# Side-chain substitutions in a minibinder against CheW

The target is the chemotaxis protein CheW from Bacteroidota: MSSQQEALSSSLEELKKEASSPQKEGKQNSGERSQLIVFKLAGEEYALPIDQVKEVVLTPRLAHVPHTPPYILGAANIRGSVIAIMDLEHKFQLSDRIVDVKVQEHYSLVIENEKFKVGVLVKEVPNTLSIEAEDIDDSKEVLQFSSLKEECVRGIAKVGDRMIILLDIIAMLEIDDASNAGI

The starting design is a helical minibinder of 66 residues: SLSLEERAAELLRNSGAESAILARFLRGYSEEELEEFVRKAEESEEEDLPEVIMTGLEELYRRRQQ

The site on CheW combines strand residues, including A75 to N77 and V82 to A84, with a loop running from R61 to P69. In the starting design, binder residues S15 and A17 form backbone hydrogen bonds with target V82. The binder's second helix sets L22 against target V65 and A84, while its fourth helix presents E51, M54, E58 and Y61.

All structures and effects described here are computational predictions for the interface, not measurements. Each variant is built from, and compared with, the best design so far, called the reference.

## E43->S

E43->S leaves predicted affinity essentially unchanged. Neither side chain at this position in the binder's third helix makes a lasting contact with CheW, so the lost charge has no evident partner. The starting design remains the reference.

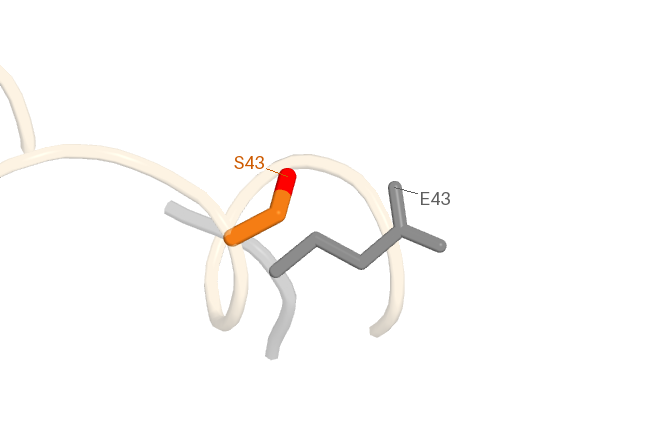
E43->S, with no target residue near enough to draw; close-ups show the old side chain in gray, the new one in orange and target residues in blue. Throughout, dashed lines are the polar contacts of just the one model drawn; some don't hold up in repeat predictions, and the text doesn't count them.

## G28->N

With G28->N, predicted affinity holds level. The glycine in the second helix has no persistent contact, whereas asparagine reaches target H67. An added contact is evidently not enough, and the substitution is not kept.

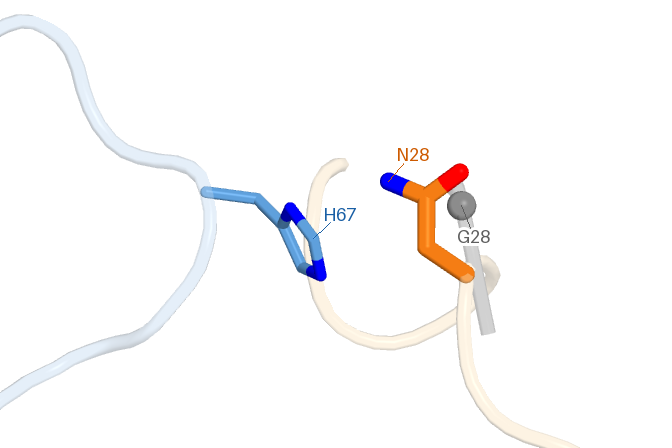
G28->N beside target H67.

## M54->D

M54->D makes predicted affinity fall sharply. From the fourth helix, methionine nestles among target L62, A63, A75, A76, N77 and V82. With aspartate, the binder can no longer be placed reliably. A short, charged side chain probably cannot fill this largely nonpolar patch and is costly to strip of water. M54 stays.

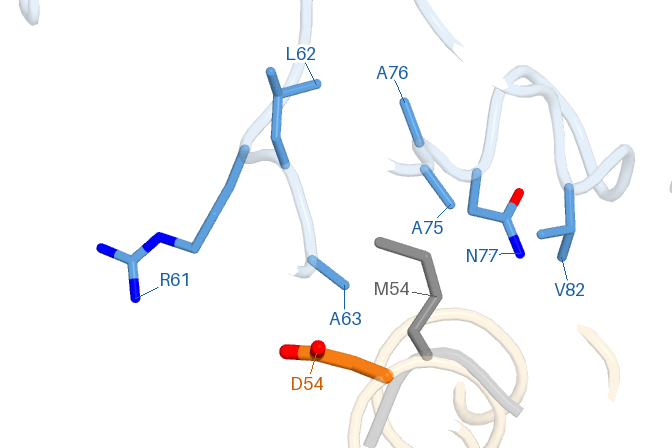
M54->D with target R61, L62, A63, A75, A76, N77 and V82.

## A20->V

Predicted affinity is about the same after A20->V. Alanine, in the loop before the second helix, grazes target D177, and valine grazes N180 instead. The extra bulk seems to find little to rest against, and the reference is unchanged.

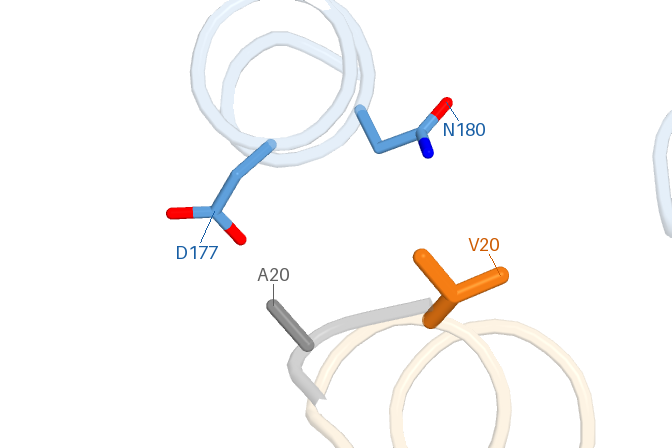
A20->V near target D177 and N180.

## S15->A and R27->A

When S15->A and R27->A are made together, predicted affinity rises. At position 15, in the first helix, alanine keeps serine's backbone hydrogen bond and packing with target V82. In the second helix, R27 only brushes target N180 and I183, and its replacement makes no regular contact.

The contacts do not explain the gain. Alanine favors helices and may suit a valine neighbor better than serine does, but neither substitution can be credited separately. Both enter the new reference.

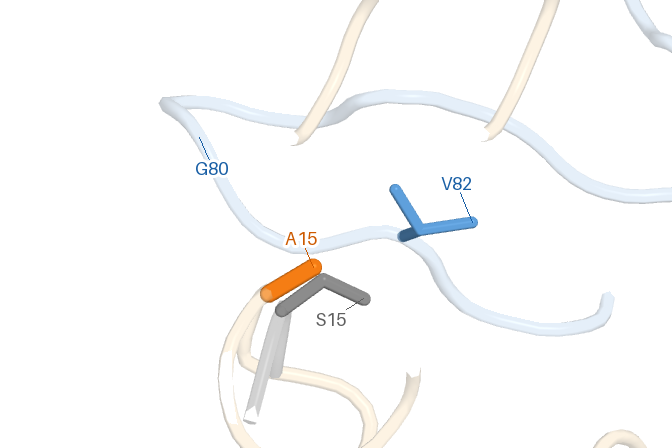
S15->A with target G80 and V82.

## Y29->W

Y29->W raises predicted affinity. Tyrosine, in the loop after the second helix, lies against target P66. Tryptophan touches both P66 and H67 and adds a hydrogen bond to the P66 backbone. Elsewhere, binder F25 gains contact with target I72, and binder E33 forms a hydrogen bond with H67.

The indole ring offers both a broad face and an NH donor, which plausibly suits this proline-containing loop. This variant becomes the reference.

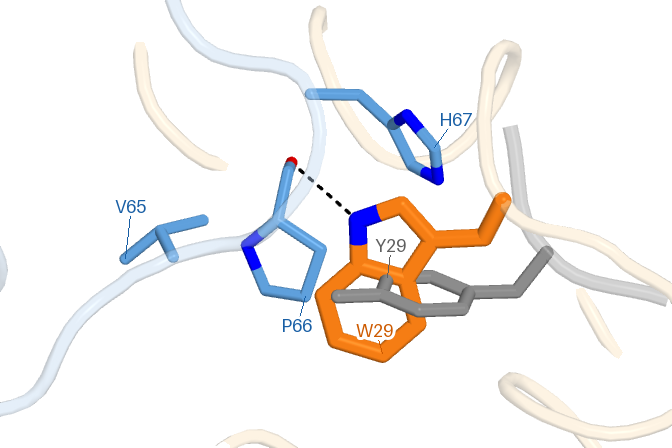
Y29->W alongside target V65, P66 and H67.

## I53->M and L57->V

Combining I53->M with L57->V brings a steep fall in predicted affinity. In the reference, these fourth-helix residues rest on target V82 and A63, respectively. The variant yields no trustworthy bound arrangement.

Both replacements are hydrophobic, so shape may be the issue: methionine is longer and more flexible than isoleucine, while valine is shorter than leucine and less suited to helices. Either or both could be responsible, and neither is kept.

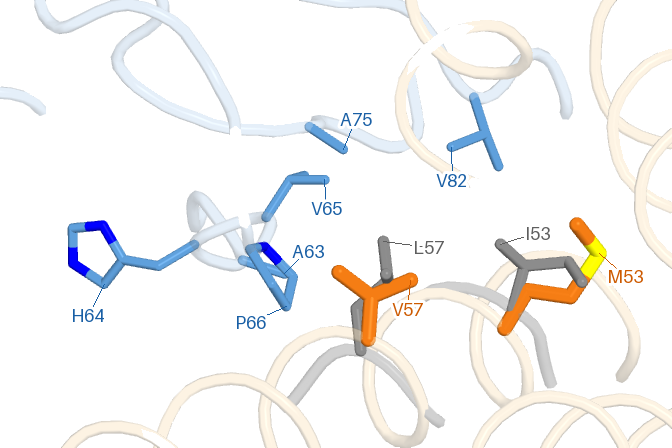
I53->M and L57->V with target A63, H64, V65, P66, A75 and V82.

## E5->Q

E5->Q has no appreciable effect on predicted affinity. This first-helix position makes no sustained contact with CheW, whether charged or neutral. The reference keeps E5.

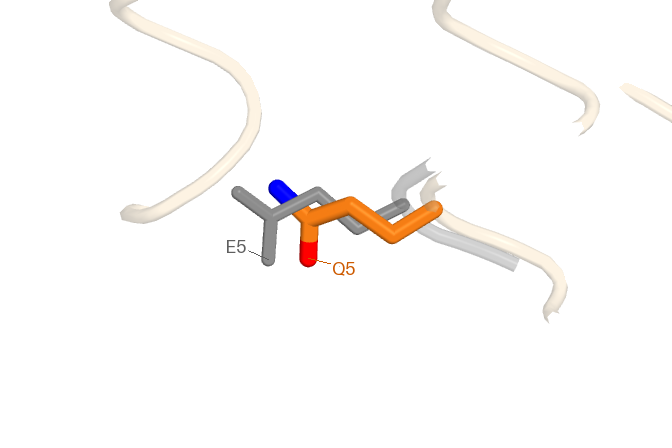
E5->Q, with no target residue in drawing range.

## E18->N

After E18->N, predicted affinity stays where it was. The binder's loop glutamate sits near the like charge of target E112, while asparagine lightly touches target K115 and K117. Removing an apparent repulsion brings no benefit, perhaps because water already screens it. The substitution is dropped.

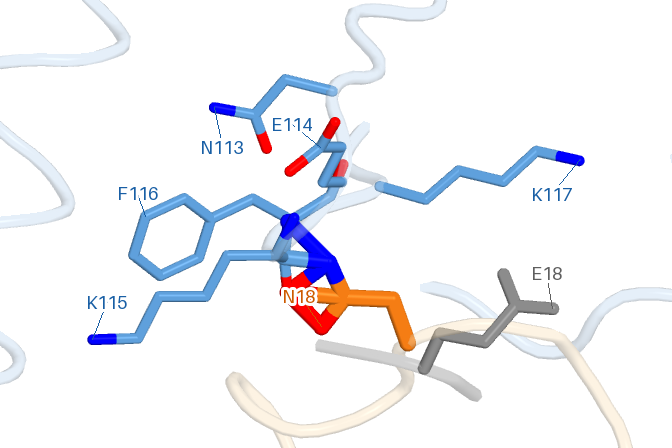
E18->N near target residues N113 through K117.

## E51->A

E51->A leaves predicted affinity much as before. In the fourth helix, glutamate forms a salt bridge with target R61 and a hydrogen bond with N77. Alanine only skims N77, and binder M54 loses a contact with R61. These polar bonds may barely repay the cost of displacing water. With no gain, E51 stays.

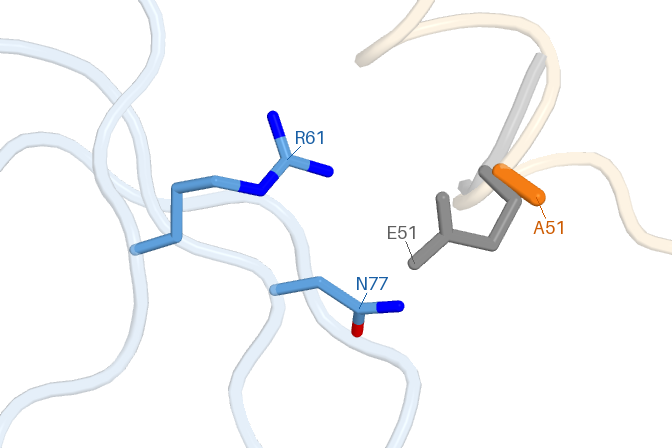
E51->A with target R61 and N77.

## E51->N and E58->W

With E51->N and E58->W together, predicted affinity falls a long way. In the current reference, both fourth-helix glutamates form salt bridges with target R61, and E58 also touches A63. N51 retains the hydrogen bond to target N77. W58 lies against target R61, L62 and A63 and hydrogen-bonds to the L62 backbone. Both salt bridges disappear, as does binder M54's contact with R61.

Since alanine is tolerated at position 51, suspicion falls on the bulky tryptophan or on losing both charges, though this variant cannot separate the causes. The pair is discarded.

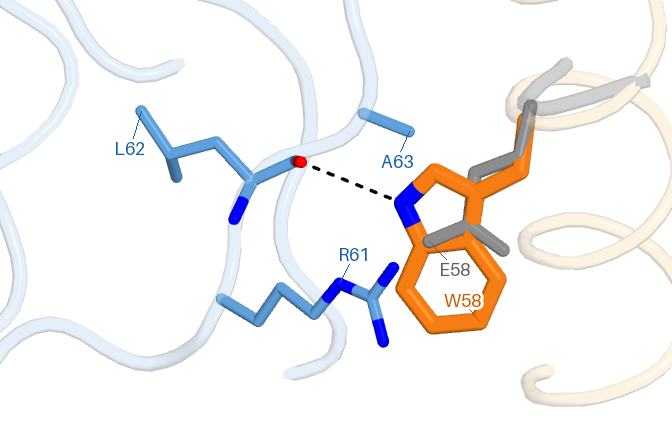
E58->W against target R61, L62 and A63.

## A20->G

Predicted affinity rises with A20->G. The position itself has only a marginal contact, which moves from target D177 to K117. Its neighbors change more: binder S19 gains a backbone hydrogen bond with K117, and binder R24 comes to rest against D177.

Glycine can adopt backbone angles that are difficult for alanine and valine, so it may let the loop settle against the target. G20 joins the reference.

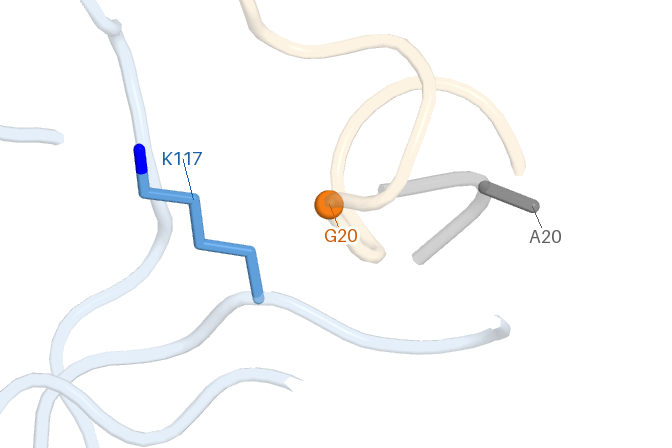
A20->G near target K117, with the old binder laid onto the new pose.

## E43->S with G20 in place

On the updated reference, E43->S again leaves predicted affinity level. Neither residue engages CheW, and the glutamate is retained.

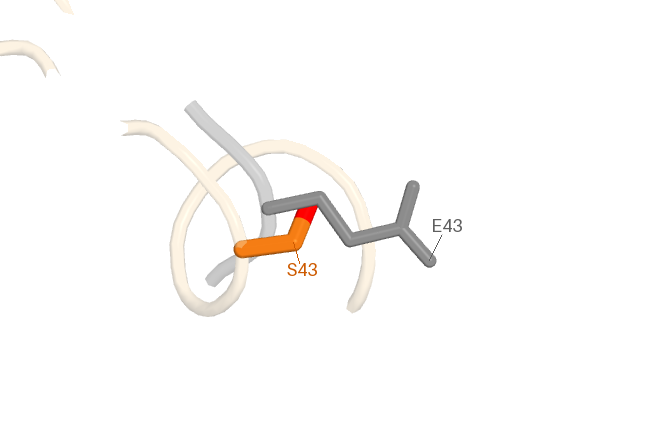
E43->S, with no target residue close enough to show.

## G28->N with G20 in place

Repeating G28->N makes little difference to predicted affinity. Asparagine turns a glancing contact with target H67 into a fuller one, but binder S19 loses its backbone bond to target K117. The two effects may offset each other, and the reference stands.

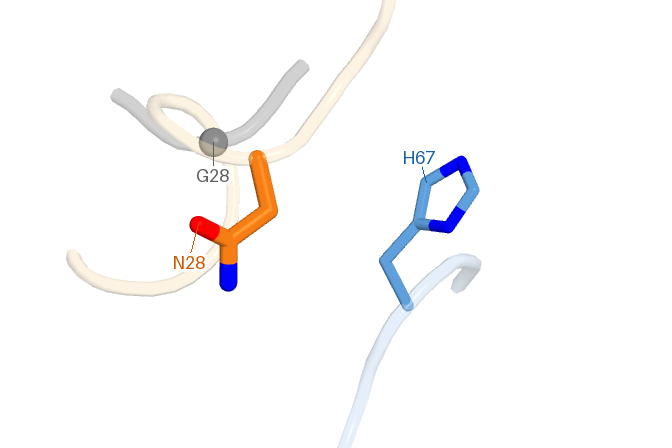
G28->N next to target H67.

## L60->I

L60->I lowers predicted affinity. Leucine, in the fourth helix, just reaches target P66, and isoleucine presses closer. Binder L57 gains contact with target V65, and binder E58 hydrogen-bonds to H64. However, binder I21 loses target A84, and the hydrogen bonds from binder S19 and W29 to the backbones of K117 and P66 vanish.

Isoleucine branches closer to the backbone, which may shift the binder and trade useful contacts for weaker ones. L60 is kept.

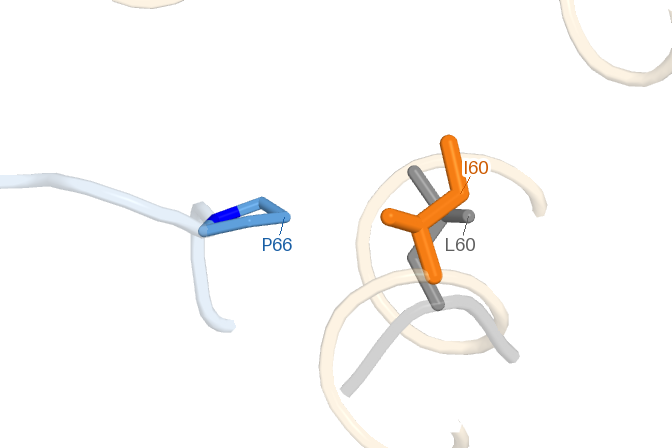
L60->I beside target P66.

## G28->S

Predicted affinity neither rises nor falls appreciably with G28->S. Like asparagine, serine leans on target H67 more than glycine does, while the bond between binder S19 and target K117 is lost. The reference retains glycine.

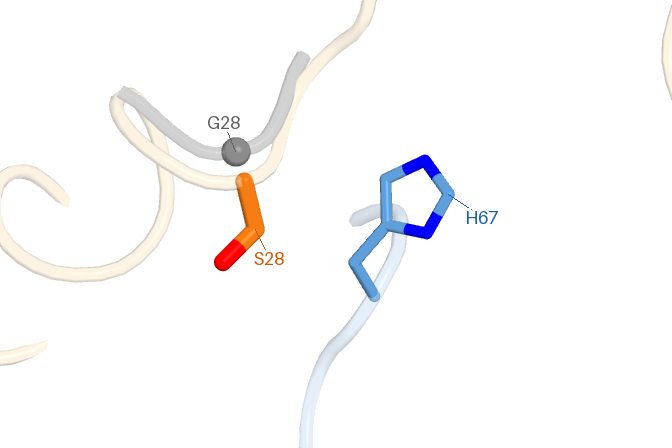
G28->S beside target H67.

## S19->L

With S19->L, predicted affinity falls. The loop serine touches target F116 and forms the backbone hydrogen bond with K117, whereas leucine contacts only K115. The larger side chain probably keeps the two backbones from approaching. Because the variants at position 28 lose that bond without penalty, the lost F116 contact may also matter. S19 stays.

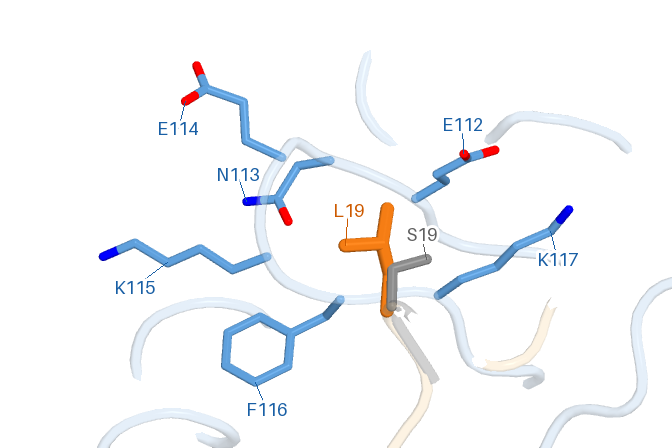
S19->L with target residues E112 through K117.

## M54->K

M54->K causes a large fall in predicted affinity. Methionine in this reference contacts target R61, A63, A75, A76 and N77. Lysine touches only R61 and hydrogen-bonds to its backbone. Binder I21 also loses target F116, and binder E51 loses its salt bridge with R61.

Lysine has roughly methionine's reach, so this result and the aspartate one together suggest that the patch rejects charge of either sign. The substitution is not adopted.

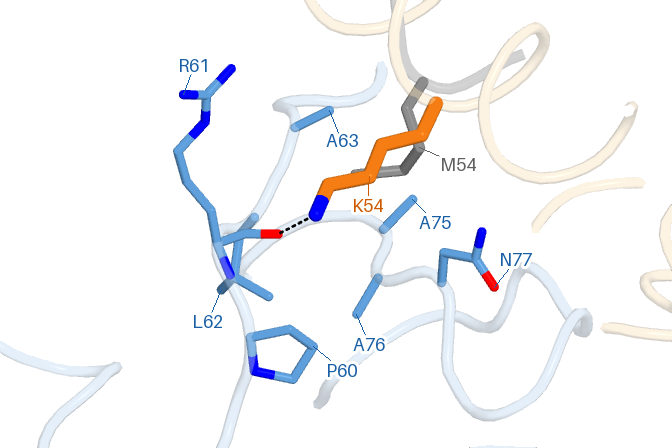
M54->K with target P60 through A63 and A75 through N77.

## The final design

The best design carries S15->A, A20->G, R27->A and Y29->W. Its predicted affinity is far above that of the starting design, and its interface is modelled with confidence.

Its sequence is: SLSLEERAAELLRNAGAESGILARFLAGWSEEELEEFVRKAEESEEEDLPEVIMTGLEELYRRRQQ

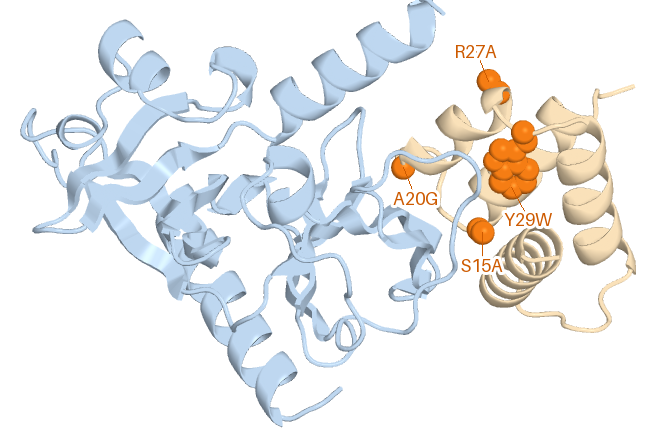
The final complex, with the target in pale blue, the binder in pale orange and side chains that differ from the start as orange spheres.

## What CheW wants from a binder

The predictions favor a nonpolar center, with binder M54 over target A63 and A75 to N77, flanked by I53 and L57, and with L60 left as leucine. Binder I21, L22 and F25 extend the hydrophobic surface, although their roles are inferred from contacts alone.

Around this center, the models favor tryptophan at binder position 29 against target P66 and H67, and a small S19 with a flexible G20 near target F116 and K117. Alanines at binder positions 15 and 27 are favored as a pair, with A15 backbone-bonded to target V82. Keeping an acidic partner for target R61, such as binder E58, looks prudent.

The predictions argue against charge at position 54, a bulky leucine at 19, and the paired substitutions tried at 53 and 57 or at 51 and 58. The changes tried at positions 5, 18, 28 and 43 offer no predicted benefit, even where they add a contact.